Biochemist: The target is single-stranded DNA-binding protein from Mycobacteriales.

Target sequence: MFETPITVVGRIVTDPRRRTVGDQDVVKFRMASNTRRRTDDGNWEPGDSLFVNVNCWGRLVTGVAASLKKGDAVIAVGNVHTNEYDDREGVRRSSLELRAVAVGPDLARYIAKLEKHGQSQAGPAGDADVAGPAAATDSEPEGEGLALSA

Starting binder: HYGLSESEMKKAKNIIYESMYSVMDMVEDWSDDEELIDKLVEKAFEENRERFLEIVVDMVKNGDTSMPNPELQKFIQEIVQKVIEEIKKSQ

In silico complex, binder last:
């Protein structure tokens, strides 16, 4: 089975939320990509909408949590699948889930000042405490979640 | 370890964490207590560990590592149901 790559350009519609899963962190936000279409009168009206939940793992967590918020225009790249579940009221829900490889601000909308990841070396700050830091740069679940707390 | 290469083991671990997160996400409407949800989800996966790992290993060995795998989704829905029932008991 092949994964489905997708690139989505749009806006964040829910504030990014951070959560811990086992020993790793994930950040999730929902984004919308909307089209417009021209009416016969020459005006514009809303066209199709695409909503996707963007799931960020690994080092992407820090960057998204520190940089992005609801309302921001972003570009998200990754692999998408459909998630289905029943809500509390028994209604069957369906959502598109994007496992992000990259997320960035849409620079058609912003002037950005960039700060690099890892410029603060996770140095030998704690000698006797539980784990040493190890850095991960991917958005997959193998990231450095709880390892940084050691 | 079920005879998996390093690459296959990495894929299996990714499926495991994504599966746990999917359950947590699907049940979050049922409680505002995230710590409770985390504990119940972890317990449910642990209680069903052998069957879960058989599904994940089969997926990886057959090259079907996508989350929409029918066997995996059926298992996830079963775990979701178990967690919801435990949340209801705690209220």
């Amino acid at each position: 089975m092949f994964e489905t790559p997708i690139t989505v350009v749009g806006r964040i519609v829910t504030d990014p939320r951070r959560r811990t899963v086992g020993d790793q962190d994930v950040v999730k936000f929902r984004m919308a990509s909307n089209t417009r279409r021209r009416t016969d009168d020459g005006n514009w009206e809303p066209g199709d909408s695409l909503f996707v939940n963007v799931n960020c793992w690994g080092r992407l967590v820090t960057g998204v949590a520190a940089s992005l918020k609801k309302g921001d225009a972003v570009i998200a790249v990754g692999n998408v699948h459909t998630n289905e579940y029943d809500d509390r009221e028994g209604v069957r829900r369906s959502s598109l889930e994007l496992r992000a490889v990259a997320v960035g601000p849409d620079l058609a909308r912003y002037i950005a000042k960039l700060e690099k990841h890892g410029q603060s070396q996770a140095g030998p700050a704690g000698d006797a405490d539980v784990a040493g830091p190890a850095a991960a740069t991917d958005s997959e679940p193998e990231g450095e979640g709880l390892a940084l707390s050691a | 370890h079920y005879g998996l290469s390093e690459s296959e083991m990495k894929k299996a671990k990714n499926i495991i964490y994504e599966s746990m997160y999917s359950v947590m996400d699907m049940v979050e409407d049922w409680s505002d207590d995230e710590e409770l949800i985390d504990k119940l989800v972890e317990k449910a996966f642990e209680e069903n560990r052998e069957r879960f790992l058989e599904i994940v290993v089969d997926m990886v060995k057959n090259g079907d590592t996508s989350m929409p795998n029918p066997e995996l989704q059926k298992f996830i829905q079963e775990i979701v149901q178990k967690v919801i029932e435990e949340i209801k008991k705690s209220q």

Structural biologist: All structures and binding outcomes here are computed, with no experiment behind them.

Biochemist: Do the binder mutations Asp25→Asn and Asp38→Asn leave binding intact?

Structural biologist: Yes, and they improve it in the prediction. The starting binder has no reliable docking position. Now Asn25, in helix 1, hydrogen-bonds to target Lys28, while Asn38, in helix 2, grazes target Arg19 and Thr20. Both swap a negative charge for a neutral amide, and their effects can't be separated. This variant becomes the current lead.

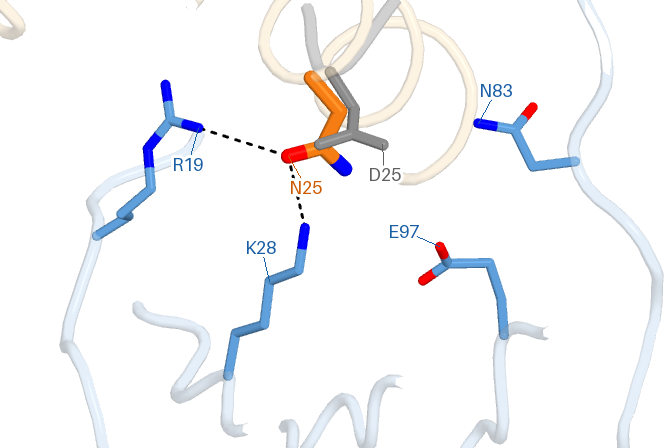
Asp25→Asn near target Arg19, Lys28, Asn83 and Glu97, with the old side chain gray, the new one orange and target residues blue. The close-ups each come from a single predicted structure, whose polar contacts are dashed; a bond that most other predictions lack is treated as absent in the text.

Biochemist: In what direction, if any, would Ile16→Val and Tyr21→Phe move binding?

Structural biologist: Upward, by prediction. In helix 1, Phe21 gives up tyrosine's hydrogen bond to target Asn55 but still packs against Val21, Val26, Asn55 and Trp57 on the target, adding Lys28. That largely nonpolar patch may prefer a plain ring. Val16 keeps target Leu146 and loses Leu148. Both mutations carry forward.

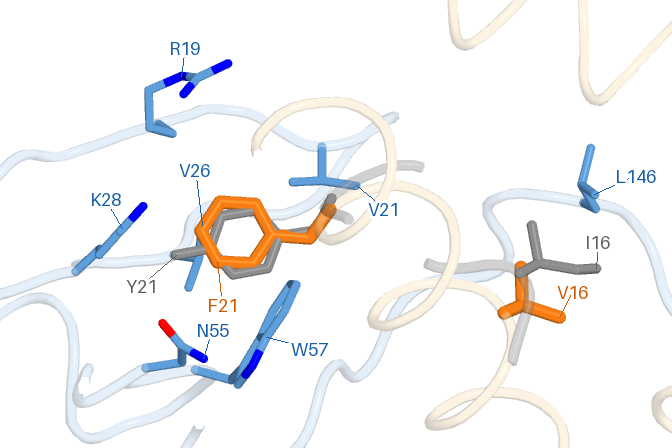
Tyr21→Phe and Ile16→Val with target Val21, Val26, Lys28, Asn55, Trp57 and Leu146.

Biochemist: Would Ala12→Met and Met24→Gln hurt how this binder sticks?

Structural biologist: No, they should help, according to the model. Both lie in helix 1. Position 12 loses a faint contact with target Leu148. Met24 rested against target Val21, whereas Gln24 hydrogen-bonds to target Arg19 and the Thr20 backbone. An amide plausibly suits that polar stretch of strand, though the credit belongs to the pair. Both join the lead.

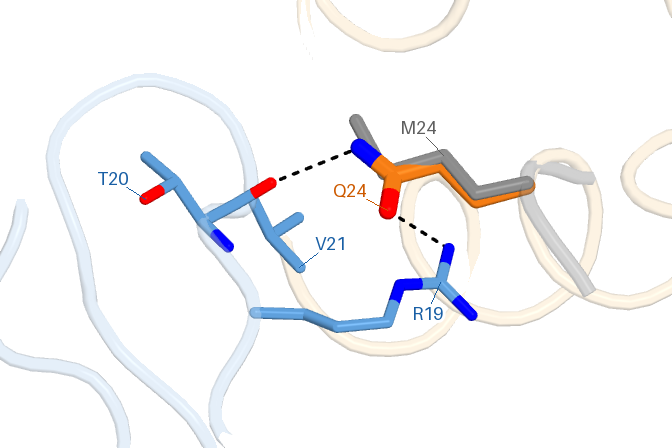
Met24→Gln beside target Arg19, Thr20 and Val21.

Biochemist: Does Phe21→Tyr sacrifice binding strength?

Structural biologist: Yes, predicted strength falls. The hydroxyl regains the hydrogen bond to target Asn55, but the ring loses target Lys28, and the binder's Lys10 loses its salt bridges. With this mutation isolated, I infer that the hydrogen bond doesn't repay the cost of accommodating a hydroxyl. Phe21 stays.

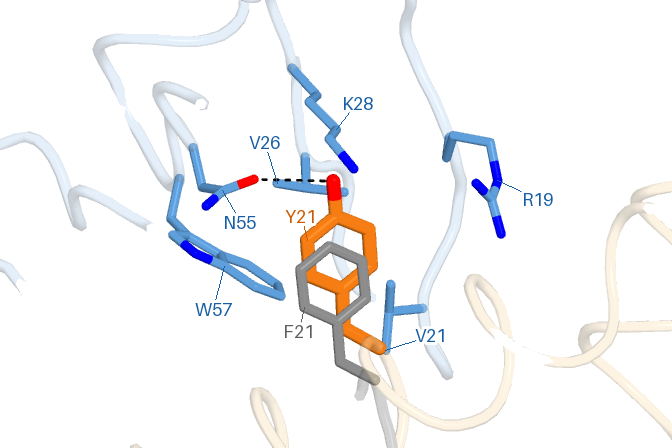
Phe21→Tyr among target Val21, Val26, Lys28, Asn55 and Trp57.

Biochemist: Do Gln24→Phe and Arg49→Lys make this a better binder?

Structural biologist: No, a far worse one in the model, with no dependable pose left. Phenylalanine can't supply Gln24's hydrogen bonds to target Arg19 and Thr20, while Arg49, in helix 2, only brushed target Leu146 and Ala147. I suspect position 24, but can't prove it. Neither mutation is kept.

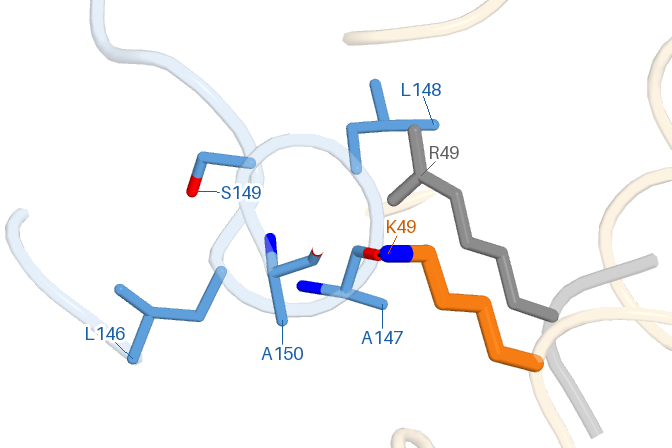
Arg49→Lys near target Leu146, Ala147 and Leu148.

Biochemist: Do Arg49→Gln and Ser66→Ala weaken binding?

Structural biologist: No, predicted binding looks unaffected. Gln49 drops arginine's light contacts, and loop position 66 shifts from grazing target Met1 to grazing Phe2 and Glu3. Arg49 seems dispensable, which adds to my suspicion of Phe24. The current lead stands.

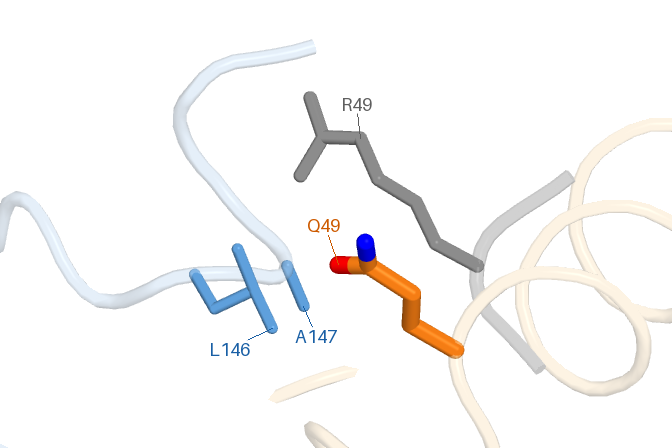
Arg49→Gln near target Leu146 and Ala147.

Biochemist: Do Phe21→Leu and Asn38→Asp leave binding intact?

Structural biologist: No, they badly impair it in the prediction. Leu21 touches the same target residues as phenylalanine, though perhaps less snugly. Asp38 gains a salt bridge to target Arg19 but loses asparagine's packing on Thr20 and hydrogen bond to the Gly22 backbone. Either mutation could be responsible, and both are dropped.

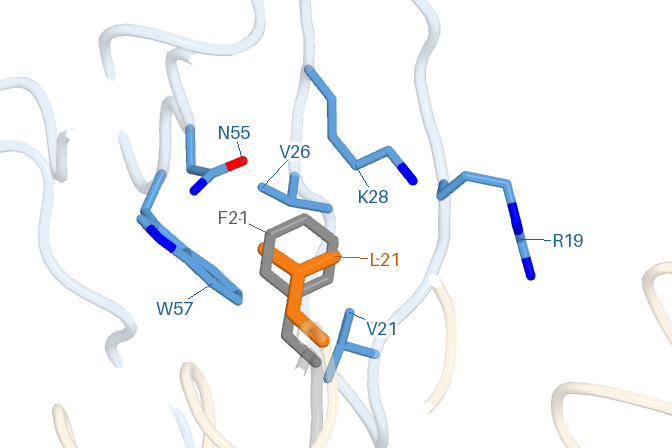
Phe21→Leu among target Val21, Val26, Lys28, Asn55 and Trp57.

Biochemist: Which way, if any, would Met20→Val and Asn25→Asp move binding?

Structural biologist: Sharply downward, with no credible pose predicted. Met20, in helix 1, lay against target Val21, and Asn25 hydrogen-bonded to target Arg19 and Lys28. Valine is shorter and less comfortable in a helix. Aspartate might seem ideal near those positive charges, yet the poorly docked starting binder had it too. The blame can't be divided, and the lead is unchanged.

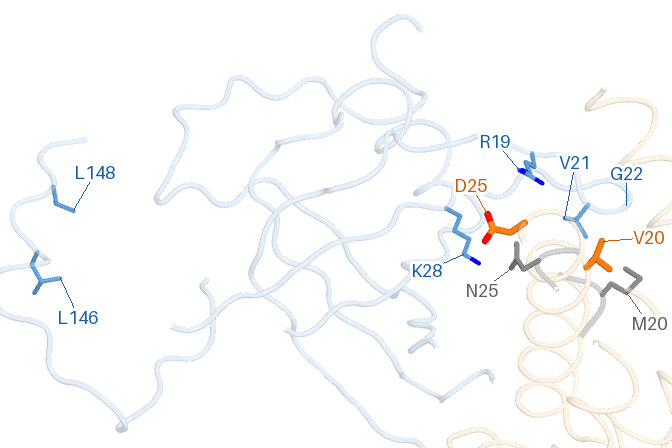
Asn25→Asp and Met20→Val with target Arg19, Val21, Lys28 and Leu146.

Biochemist: Would Pro68→Ser hurt how the binder sticks?

Structural biologist: No, it's actually predicted to help. This loop proline had no lasting target contact, while serine lightly touches target Met1 and His81. The binder's Thr65 also gains a hydrogen bond to target Glu3, and its Glu18 packs against target Arg99. Removing proline's rigidity may let the loop settle. Ser68 enters the lead.

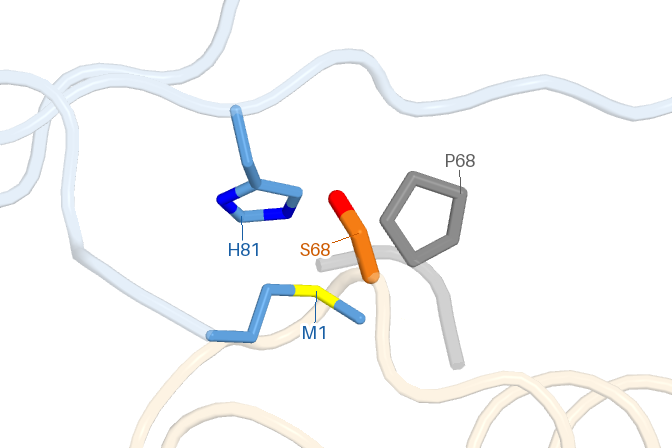
Pro68→Ser near target Met1 and His81.

Biochemist: Does Lys10→Met sacrifice binding strength?

Structural biologist: No, predicted strength is preserved. Neither residue at this helix 1 position holds a steady target contact here, so the earlier salt bridges appear inessential. Lys10 remains.

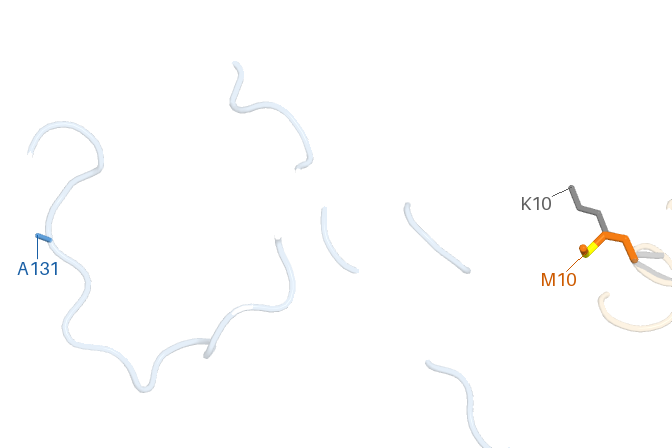
Lys10→Met with target Ala131.

Biochemist: Does Glu42→Val make this a better binder?

Structural biologist: Yes, the model says it does. Both side chains just skim target Gly22 from helix 2, and the binder's Asp29 regains a backbone hydrogen bond to target Arg88. The local contacts don't explain the gain. Val42 is carried forward.

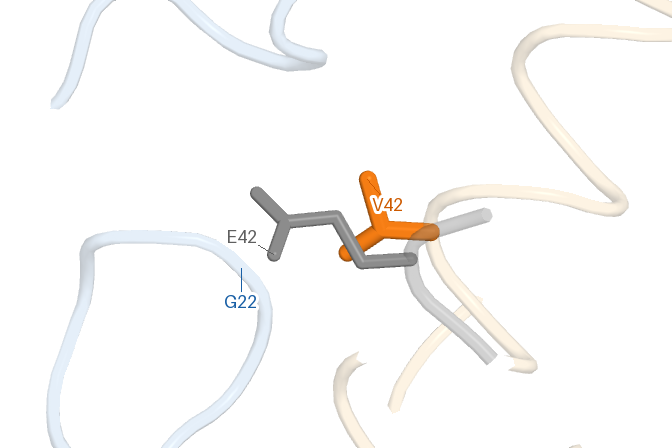
Glu42→Val beside target Gly22.

Biochemist: Does Asn38→Tyr weaken binding?

Structural biologist: Yes, the predicted loss is large. Asn38 fitted against target Thr20 and Val21 and hydrogen-bonded to the Gly22 backbone. Tyrosine instead lies against target Arg19 and Val21 and bonds to the Thr20 backbone. The whole pose shifts, and the binder's Tyr17 loses its hydrogen bond to target Asp23. The ring is probably too bulky for the original fit, so Asn38 stays.

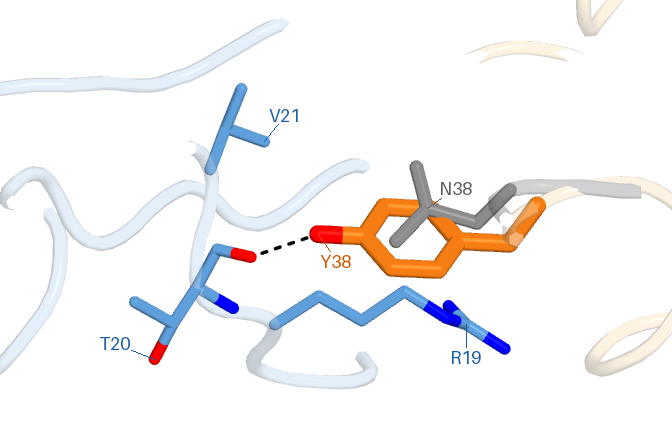
Asn38→Tyr with target Arg19, Thr20 and Val21, the old binder laid onto the new pose.

Biochemist: Do Tyr17→Phe and Ser68→Thr leave binding intact?

Structural biologist: No, they're predicted to impair it. In helix 1, Phe17 keeps tyrosine's packing, including target Val21, Trp57 and Pro141, but loses hydrogen bonds to target Asp23 and the Gly145 backbone. Thr68 loses a slight touch on target His81. The hydroxyl probably earns its place here, unlike at position 21, though this variant doesn't isolate it. Neither mutation is adopted.

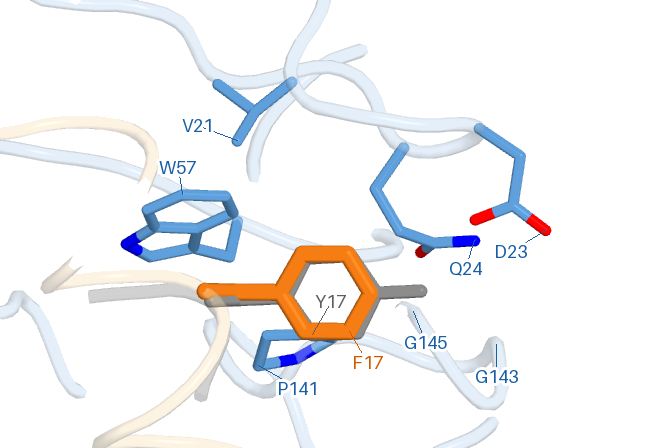
Tyr17→Phe among target Val21, Asp23, Trp57, Pro141 and Gly145.

Biochemist: In what direction, if any, would Lys10→Arg and Lys13→Arg move binding?

Structural biologist: Neither way; predicted binding stays put. Arg10 forms a salt bridge with target Glu140, while Arg13, a helical turn along, trades a hydrogen bond to the target's Gly143 backbone for glancing contacts. The changes may cancel, or both may matter little. The lead keeps its lysines.

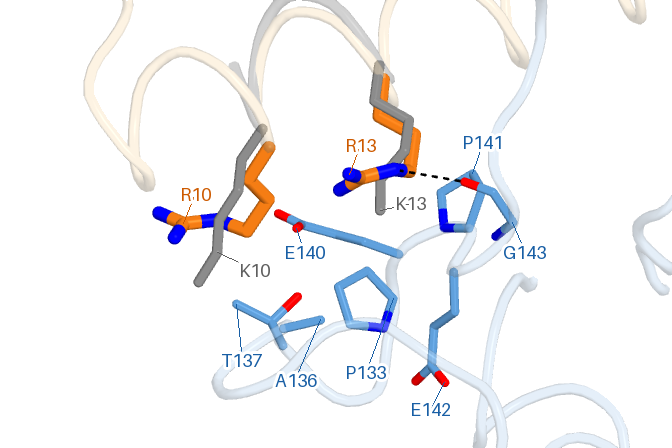
Lys13→Arg and Lys10→Arg near target Glu140, Pro141, Glu142 and Gly143.

Biochemist: Would Glu34→Ala and Glu46→Arg hurt how it sticks?

Structural biologist: No, the model suggests no real effect. Both sit in helix 2. Ala34 gives up salt bridges to target Arg17 and Arg19, and position 46 makes no stable contact either way. Those bridges may add little because water competes for the charges. The lead is unchanged.

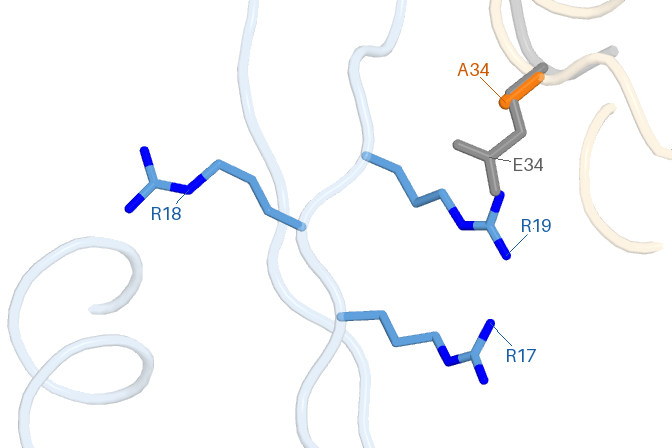
Glu34→Ala beside target Arg17, Arg18 and Arg19.

Biochemist: Does Val80→Ala sacrifice binding strength?

Structural biologist: No, computed strength holds. This helix 3 position is away from the target with either side chain, and the lead retains valine.

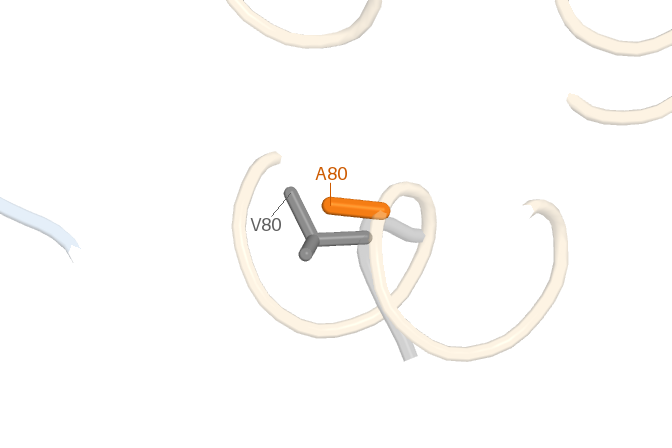
Val80→Ala, with no target residue close enough to be drawn.

Biochemist: Do Glu46→Gly and Thr65→Ser make this a better binder?

Structural biologist: No, it's predicted to be no different. Position 46 still doesn't engage the target. In the loop, Ser65 preserves threonine's packing and hydrogen bond with target Glu3, suggesting a hydroxyl is enough. Neither is kept.

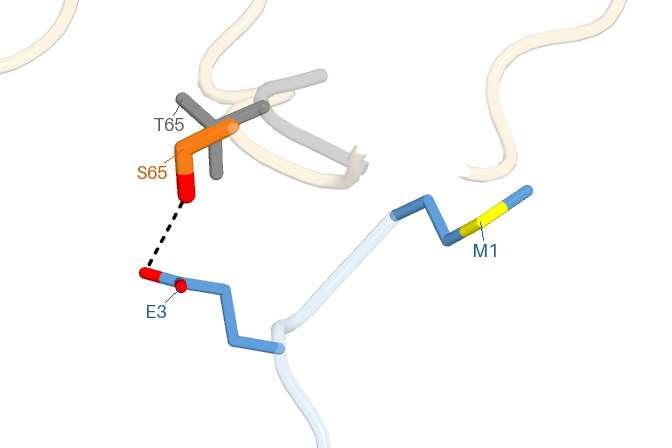
Thr65→Ser near target Met1 and Glu3.

Biochemist: Which design comes out best overall?

Structural biologist: The lead established by Glu42→Val, which also carries Met12, Val16, Phe21, Gln24, Asn25, Asn38 and Ser68. Its interface is confidently modelled, and its predicted binding is far better than the starting binder's.

Final binder: HYGLSESEMKKMKNIVYESMFSVQNMVEDWSDDEELINKLVVKAFEENRERFLEIVVDMVKNGDTSMSNPELQKFIQEIVQKVIEEIKKSQ

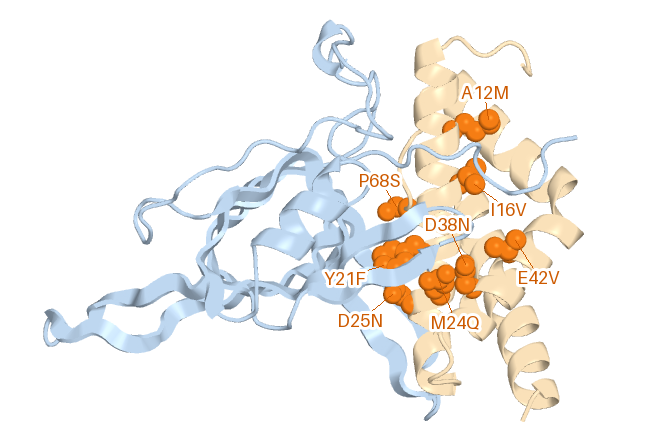
The final complex, target pale blue and binder pale orange, with side chains that differ from the start as orange spheres.

Biochemist: What does this target want from a binder?

Structural biologist: The predictions favor a nonpolar patch on helix 1 edged by hydrogen bonds. Binder Tyr17, Met20 and Phe21 gather around target Val21, with both rings reaching Trp57. Position 21 prefers a plain aromatic ring, while 17 probably needs its hydroxyl. Neutral amides are favored at 24, 25 and 38, bonding to target Arg19, Lys28 and the backbone of Thr20 and Gly22. Serine at 68 and valine at 42 also help in the models.

Avoid tyrosine at 21 or 38. Be wary of Phe24, Asp25, Asp38, Val20, Leu21 and Phe17, although each fared poorly only alongside another change. Positions 10, 34, 46 and 80 appear tolerant, and an extra salt bridge is no guarantee of better predicted binding.